Client: The site on my target, a glutaredoxin family protein, features a tryptophan lying between two closely spaced cysteines. What does it take for a nanobody to fit there?

The target: MCKGMKQVEGEHRGDVKLYALSTCLWCRRTRRLLDTLGVAYRYVEVDLLDEEQQRRAIEHIKKYNPLGSFPTMVVNDAIPIMGYKEKKIKEVLGFVD

The starting nanobody: EVQLVESGGGLVQPGGSLRLSCAASGFSFLLYFMSWVRQAPGKGLEWVATISSLGGKTYYVDSVKGRFTISRDNAKKSLYLQMNSLRAEDTAVYYCARHSGGDIPEALAGDDFHRGQGTLVTVSS

The two are predicted to dock like this:
Amino acid sequence: MCKGMKQVEGEHRGDVKLYALSTCLWCRRTRRLLDTLGVAYRYVEVDLLDEEQQRRAIEHIKKYNPLGSFPTMVVNDAIPIMGYKEKKIKEVLGFVD
Amino acid sequence: EVQLVESGGGLVQPGGSLRLSCAASGFSFLLYFMSWVRQAPGKGLEWVATISSLGGKTYYVDSVKGRFTISRDNAKKSLYLQMNSLRAEDTAVYYCARHSGGDIPEALAGDDFHRGQGTLVTVSS
Repeated sequence: MCKGMKQVEGEHRGDVKLYALSTCLWCRRTRRLLDTLGVAYRYVEVDLLDEEQQRRAIEHIKKYNPLGSFPTMVVNDAIPIMGYKEKKIKEVLGFVD
Repeated sequence: EVQLVESGGGLVQPGGSLRLSCAASGFSFLLYFMSWVRQAPGKGLEWVATISSLGGKTYYVDSVKGRFTISRDNAKKSLYLQMNSLRAEDTAVYYCARHSGGDIPEALAGDDFHRGQGTLVTVSS
């Protein structure tokens, strides 16, 4: 599950993991938001993994997001955020805006 | 290169049935929501049905609910549309389409929308 994840440096506001597709506009917008907020996070572009790793990733994602859709963000292995949800992301990560 | 090839269209009488197939290649089929969209002569594209990446959820436009069934076989990288109780209003070119993510309305627009050449369904007496 953790193979292929890339670390983006920033302020630590929890264990932030982003499951994405390289072709996904909403995934790119989510990363842009995190970058603008200056948050440390890890992400993986699941479509760039081999097929076996893709299957494992989807099964893992389904534990938090039963649809298996992208993007899916998981904070502290507990709080899923499905899709591009700017207000929800800011709330979960402790921004008051 | 993303390729989507639709087949199974034809001429059928009202009340009849037809099964459309779509062969996918050039992308990780397993990861994507897939849709059928259609275009009646002289009309714009209409979304028909969507299936989630693992097949656990399906969505239909109201006009086809109870008559059409979307399905997929991820091992064969194939998408299907079973069409029953066909009506003249179902006459259209049917396209297999790949989403990049997002809500169903976004499936019809943008650079992330891919569709094939289509297969013609004609429902006529």

Consultant: Every structure and binding change here is a computational prediction, not an observation. Numbering runs sequentially along each chain, without an antibody scheme. At the start, the binder's L31 in CDR1 nestles among target L21, V46, D47, Q54 and I58. CDR2 meets target I58, K62 and L67, while CDR3 reaches target L25 and that tryptophan, W26. Each mutant is compared with the reference, the best design so far.

Client: What does L54E+S100Q do?

Consultant: Predicted affinity falls. Binder L54 rests against target I58 and K62, while S100 in CDR3 grazes the region around target C24. Glutamate may forfeit a hydrophobic contact, but the mutant has no reliable pose to show it.

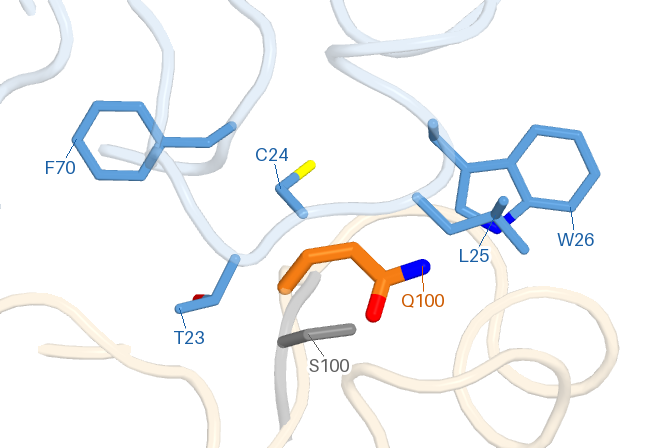
S100Q near target C24, L25 and F70, with the old side chain gray, the new one orange and target residues blue. Only one of the repeated predictions is pictured each time, with dashes for its possible hydrogen bonds; the discussion ignores those that don't recur across predictions.

Client: And Y32L+L54V?

Consultant: Predicted affinity is about level, so the reference stays. Binder position 32 loses its hydrogen bond to target T23, and the shorter valine keeps target K62 but loses I58. A new backbone hydrogen bond between binder S100 and target F70 may compensate.

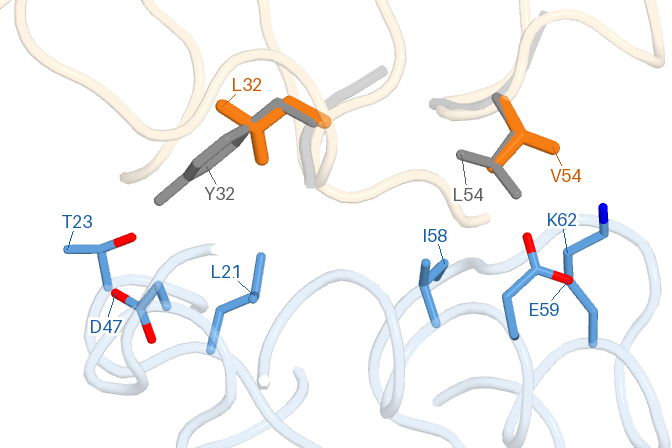
Y32L+L54V with target L21, T23, I58 and K62.

Client: What about S52T+L54F?

Consultant: It outperforms in silico and becomes the reference. Binder T52 settles against target L67, which serine only brushed, and F54 keeps target I58 and K62. Binder L30 gains contact with target I58, and the backbone bond to target F70 appears. Added nonpolar surface probably helps, though neither edit is isolated.

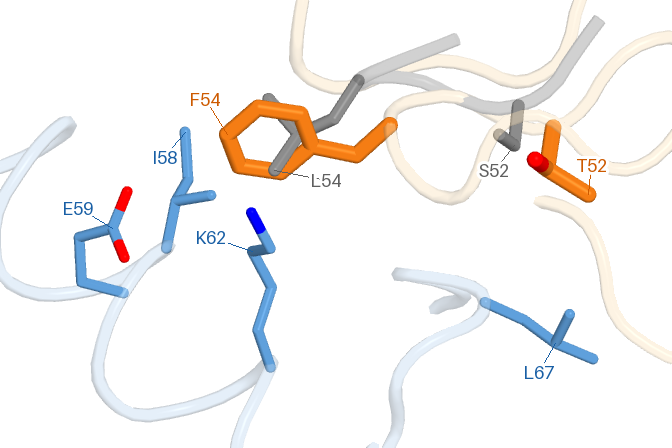
S52T+L54F with target I58, K62 and L67.

Client: How does L31W+Y59R fare?

Consultant: It is predicted to destabilize the complex. Binder L31 fills a largely hydrophobic pocket that includes target L21, V46, I58 and F70, whereas Y59 only skims target L67. Tryptophan may be too large, but no dependable pose confirms that.

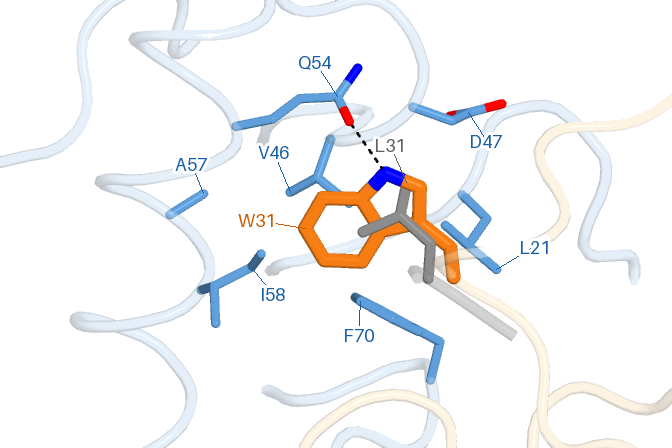
L31W among target L21, V46, I58 and F70.

Client: And L31F+G101V?

Consultant: That mutant is less likely to bind, by the model, and its placement is uncertain. An aromatic ring could crowd the same pocket, or valine could restrict CDR3 where glycine lightly touches target S69.

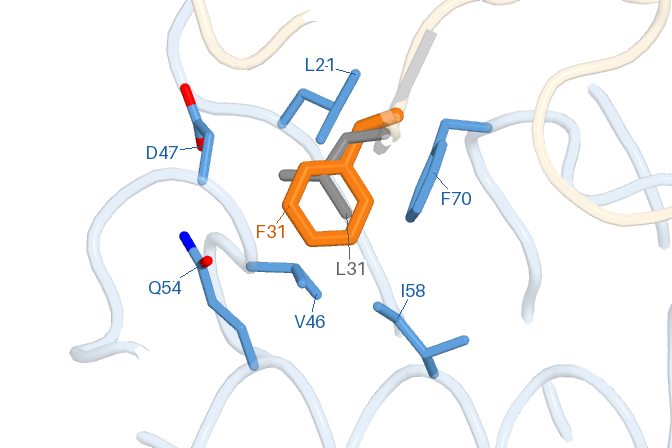
L31F among target L21, V46, Q54 and I58.

Client: What happens with Y32M+T52E?

Consultant: Predicted affinity falls sharply. In the reference, binder Y32 leans on target L21 and T52 on target L67. A charge beside that leucine could be costly, though the new contacts cannot be assigned.

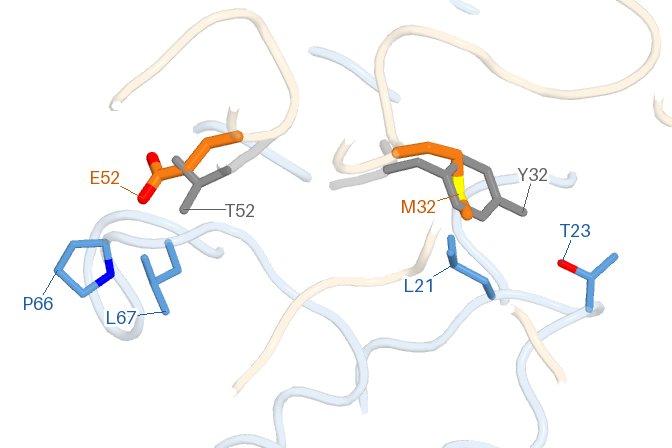
Y32M+T52E with target L21, T23 and L67.

Client: How about S28I+S100R?

Consultant: It underperforms in silico, with no trustworthy pose. Isoleucine lacks the hydroxyl of binder S28, which hydrogen-bonds to target Q54. Arginine may also be too long where S100 lies against target C24 and F70.

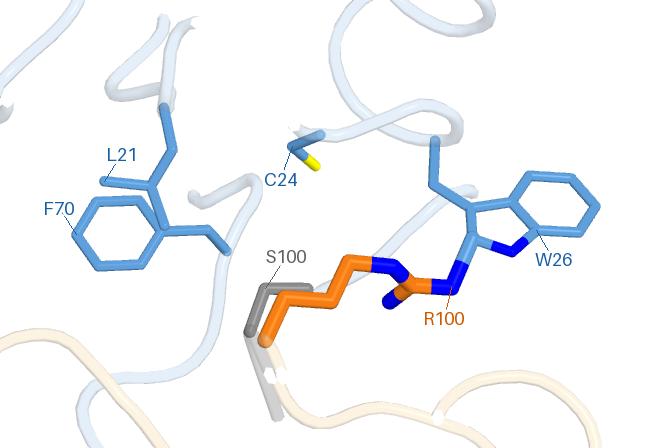
S100R with target C24, W26 and F70.

Client: What does D112N do alone?

Consultant: Predicted binding hardly changes, and the edit is dropped. This CDR3 residue trades contact with target T23 and C24 for a light touch on L25 and W26. Binder D111 also loses its salt bridge to target R28, suggesting that pairing adds little here.

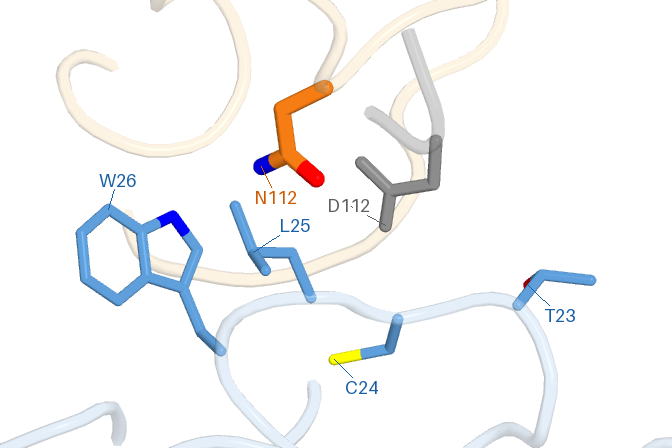
D112N with target T23, C24, L25 and W26.

Client: And L30K?

Consultant: It is predicted to boost binding and joins the reference. Lysine only brushes target Q54 and I58, where leucine sat against I58, so the local contacts don't explain it. The benefit may lie in CDR3, where binder S100 and G102 gain hydrogen bonds to target F70, and G102 also to target S69.

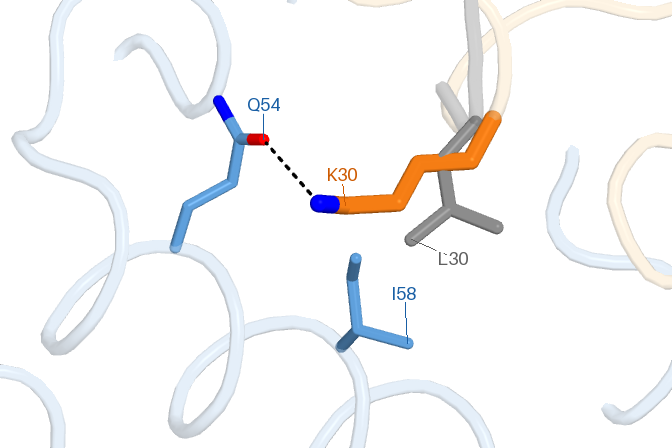
L30K beside target Q54 and I58.

Client: What about K30L+G56D?

Consultant: Predicted affinity rises, and both edits carry forward. The restored leucine lies on target Q54 and R55. Binder D56 forms a salt bridge with target K62 where glycine had no lasting contact, and F54 extends onto target R55 and E59. Only D56 distinguishes this mutant from the earlier S52T+L54F reference, which points to the charge pairing as the gain.

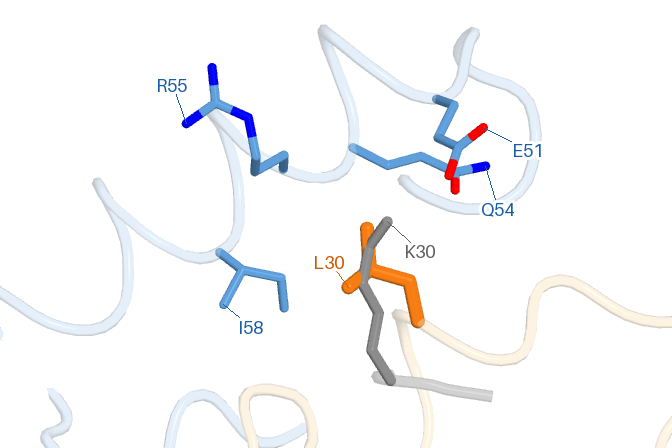
K30L with target E51, Q54, R55 and I58.

Client: How does K57L+I104N do?

Consultant: The pair is predicted to stabilize the complex, making it the reference. Binder position 57 shifts from target P66 to L67, a plausible hydrophobic match between leucines. Binder position 104 has no persistent contact before or after, though an indirect effect remains possible.

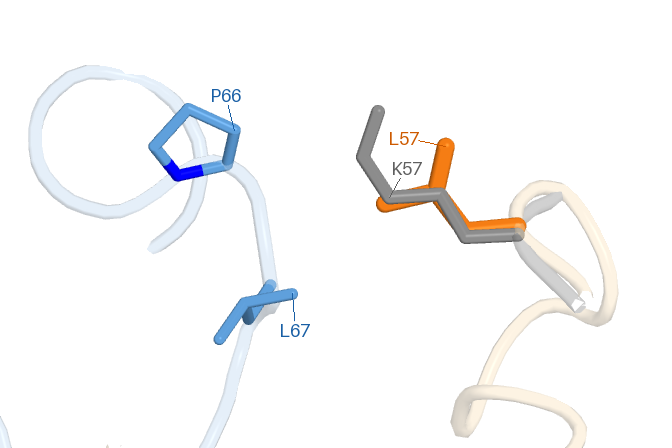
K57L beside target P66 and L67.

Client: And S28F+S100L?

Consultant: It is far less likely to bind, by the model, and cannot be placed reliably. Both binder serines make hydrogen bonds, S28 to target Q54 and S100 to the backbone of target F70. Bulky nonpolar replacements probably disrupt those close approaches.

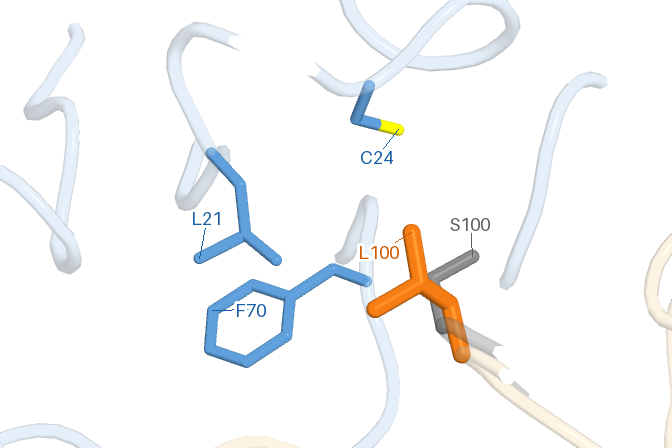
S100L with target L21, C24 and F70.

Client: What comes of G102N+D112Q?

Consultant: It is predicted to diminish binding greatly. Binder position 102 loses its backbone hydrogen bonds to target S69 and F70, D103 leaves target M82, and Q112 loses the aspartate's faint contacts. Glycine may permit a loop shape that asparagine disfavors.

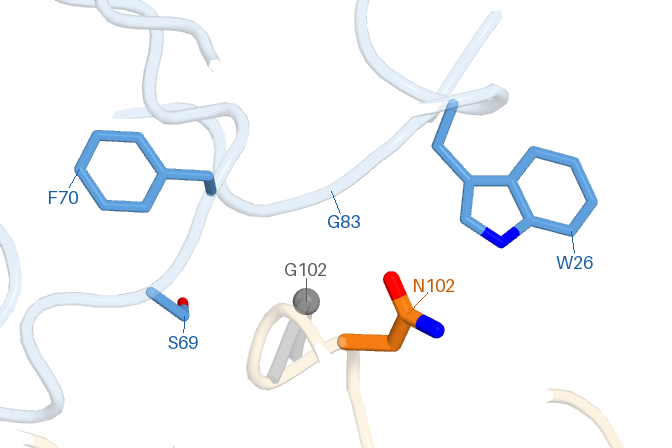
G102N with target W26, S69 and F70.

Client: What about S100P+D111E?

Consultant: This one outperforms in silico and becomes the reference. Binder P100 keeps the backbone bond to target F70 and adds contact with C24. E111 stays on target L25 but releases W26, while binder D112 gains hydrogen bonds to both their backbones. Proline may steady the loop, but the edits cannot be separated.

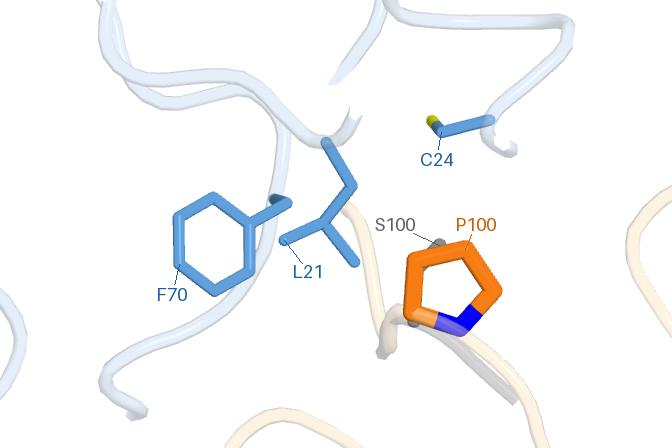
S100P with target L21, C24 and F70.

Client: What does L30K do in this reference?

Consultant: Predicted affinity falls steeply, despite a new salt bridge to target E51. The leucine's contact with target R55 goes, as does binder F54's with target E59. The same edit was favored earlier, so context seems decisive: with D56 and the later edits present, leucine may support the fit along this target helix.

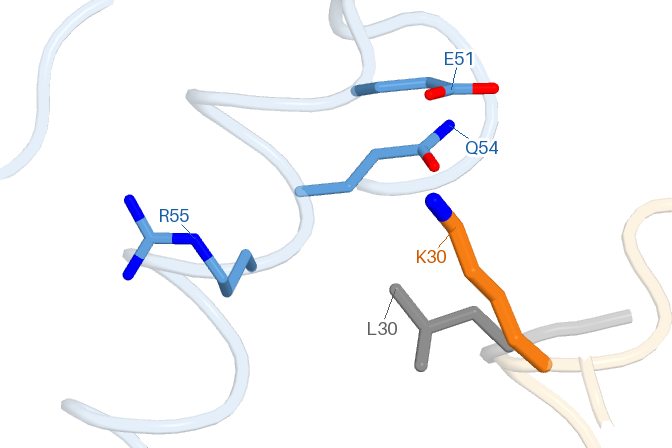
L30K with target E51, Q54 and R55.

Client: And F54W+P100M?

Consultant: It is predicted to destabilize the complex severely. Binder W54 loses target R55, while M100 keeps the backbone bond to target F70 but shifts its packing toward L21. Binder L57 leaves target L67, and G102 loses its hydrogen bonds. The extra bulk may displace both loops, outweighing a new salt bridge from binder E111 to target R28.

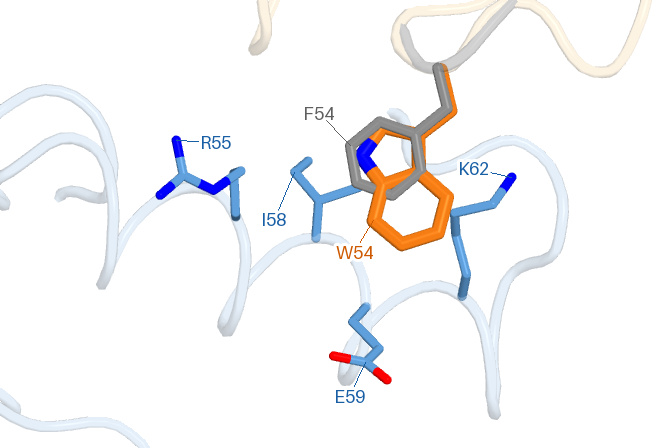
F54W with target R55, I58, E59 and K62.

Client: How does F33Y+F54H fare?

Consultant: It underperforms by a wide margin in silico. Binder Y33 adds a hydrogen bond to the backbone of target L67, but H54 retains only target I58. Binder L57 and D103 also lose target L67 and M82, respectively. The smaller, more polar histidine probably covers the helix poorly, although tyrosine may share responsibility.

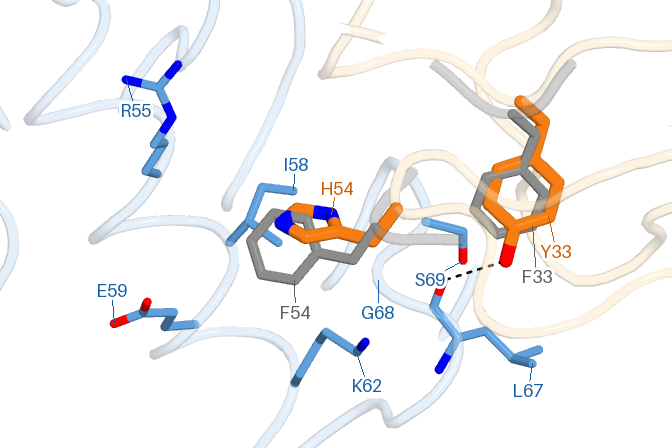
F33Y+F54H with target I58, K62, L67 and S69.

Client: Which design comes out best overall?

Consultant: The one carrying S52T+L54F+G56D+K57L+S100P+I104N+D111E. Its predicted affinity is far above the start's, and its interface is modelled with confidence.

Its sequence: EVQLVESGGGLVQPGGSLRLSCAASGFSFLLYFMSWVRQAPGKGLEWVATITSFGDLTYYVDSVKGRFTISRDNAKKSLYLQMNSLRAEDTAVYYCARHPGGDNPEALAGEDFHRGQGTLVTVSS

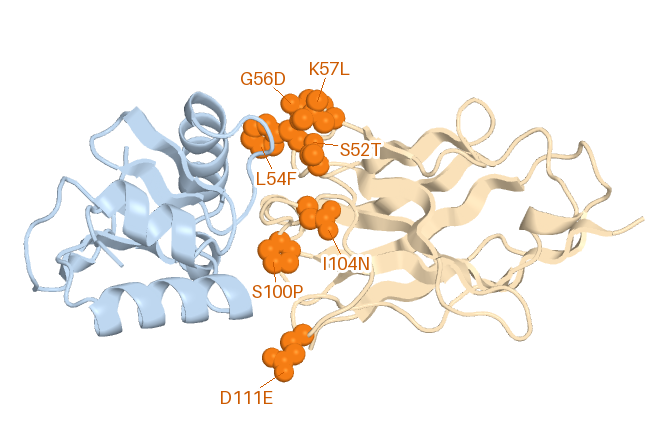
The final complex, with the target pale blue, the binder pale orange and side chains that differ from the start as orange spheres.

Client: So what does this target want from a binder?

Consultant: In CDR1, the predictions favor leucine at 31 for the pocket around target L21 and I58, with S28 and Y32 hydrogen-bonding to target Q54 and T23. In the final setting, they prefer leucine at 30. In CDR2, they favor phenylalanine at 54 across the target helix and aspartate at 56 opposite target K62, while binder L57 joins F33 against target L67.

In CDR3, they favor compact P100 and G102, whose backbones pair with target F70. Binder D103 forms a salt bridge with target K85, and D112 holds the backbone of target L25 and W26.

The mutants they disfavor carry aromatics at binder position 31, large side chains at 28 or 100, glutamate at 52, asparagine at 102, or glutamate, histidine or tryptophan at 54. Those edits all come in pairs, so each warning is tentative. An added salt bridge or hydrogen bond seems not to pay when the surrounding packing is lost.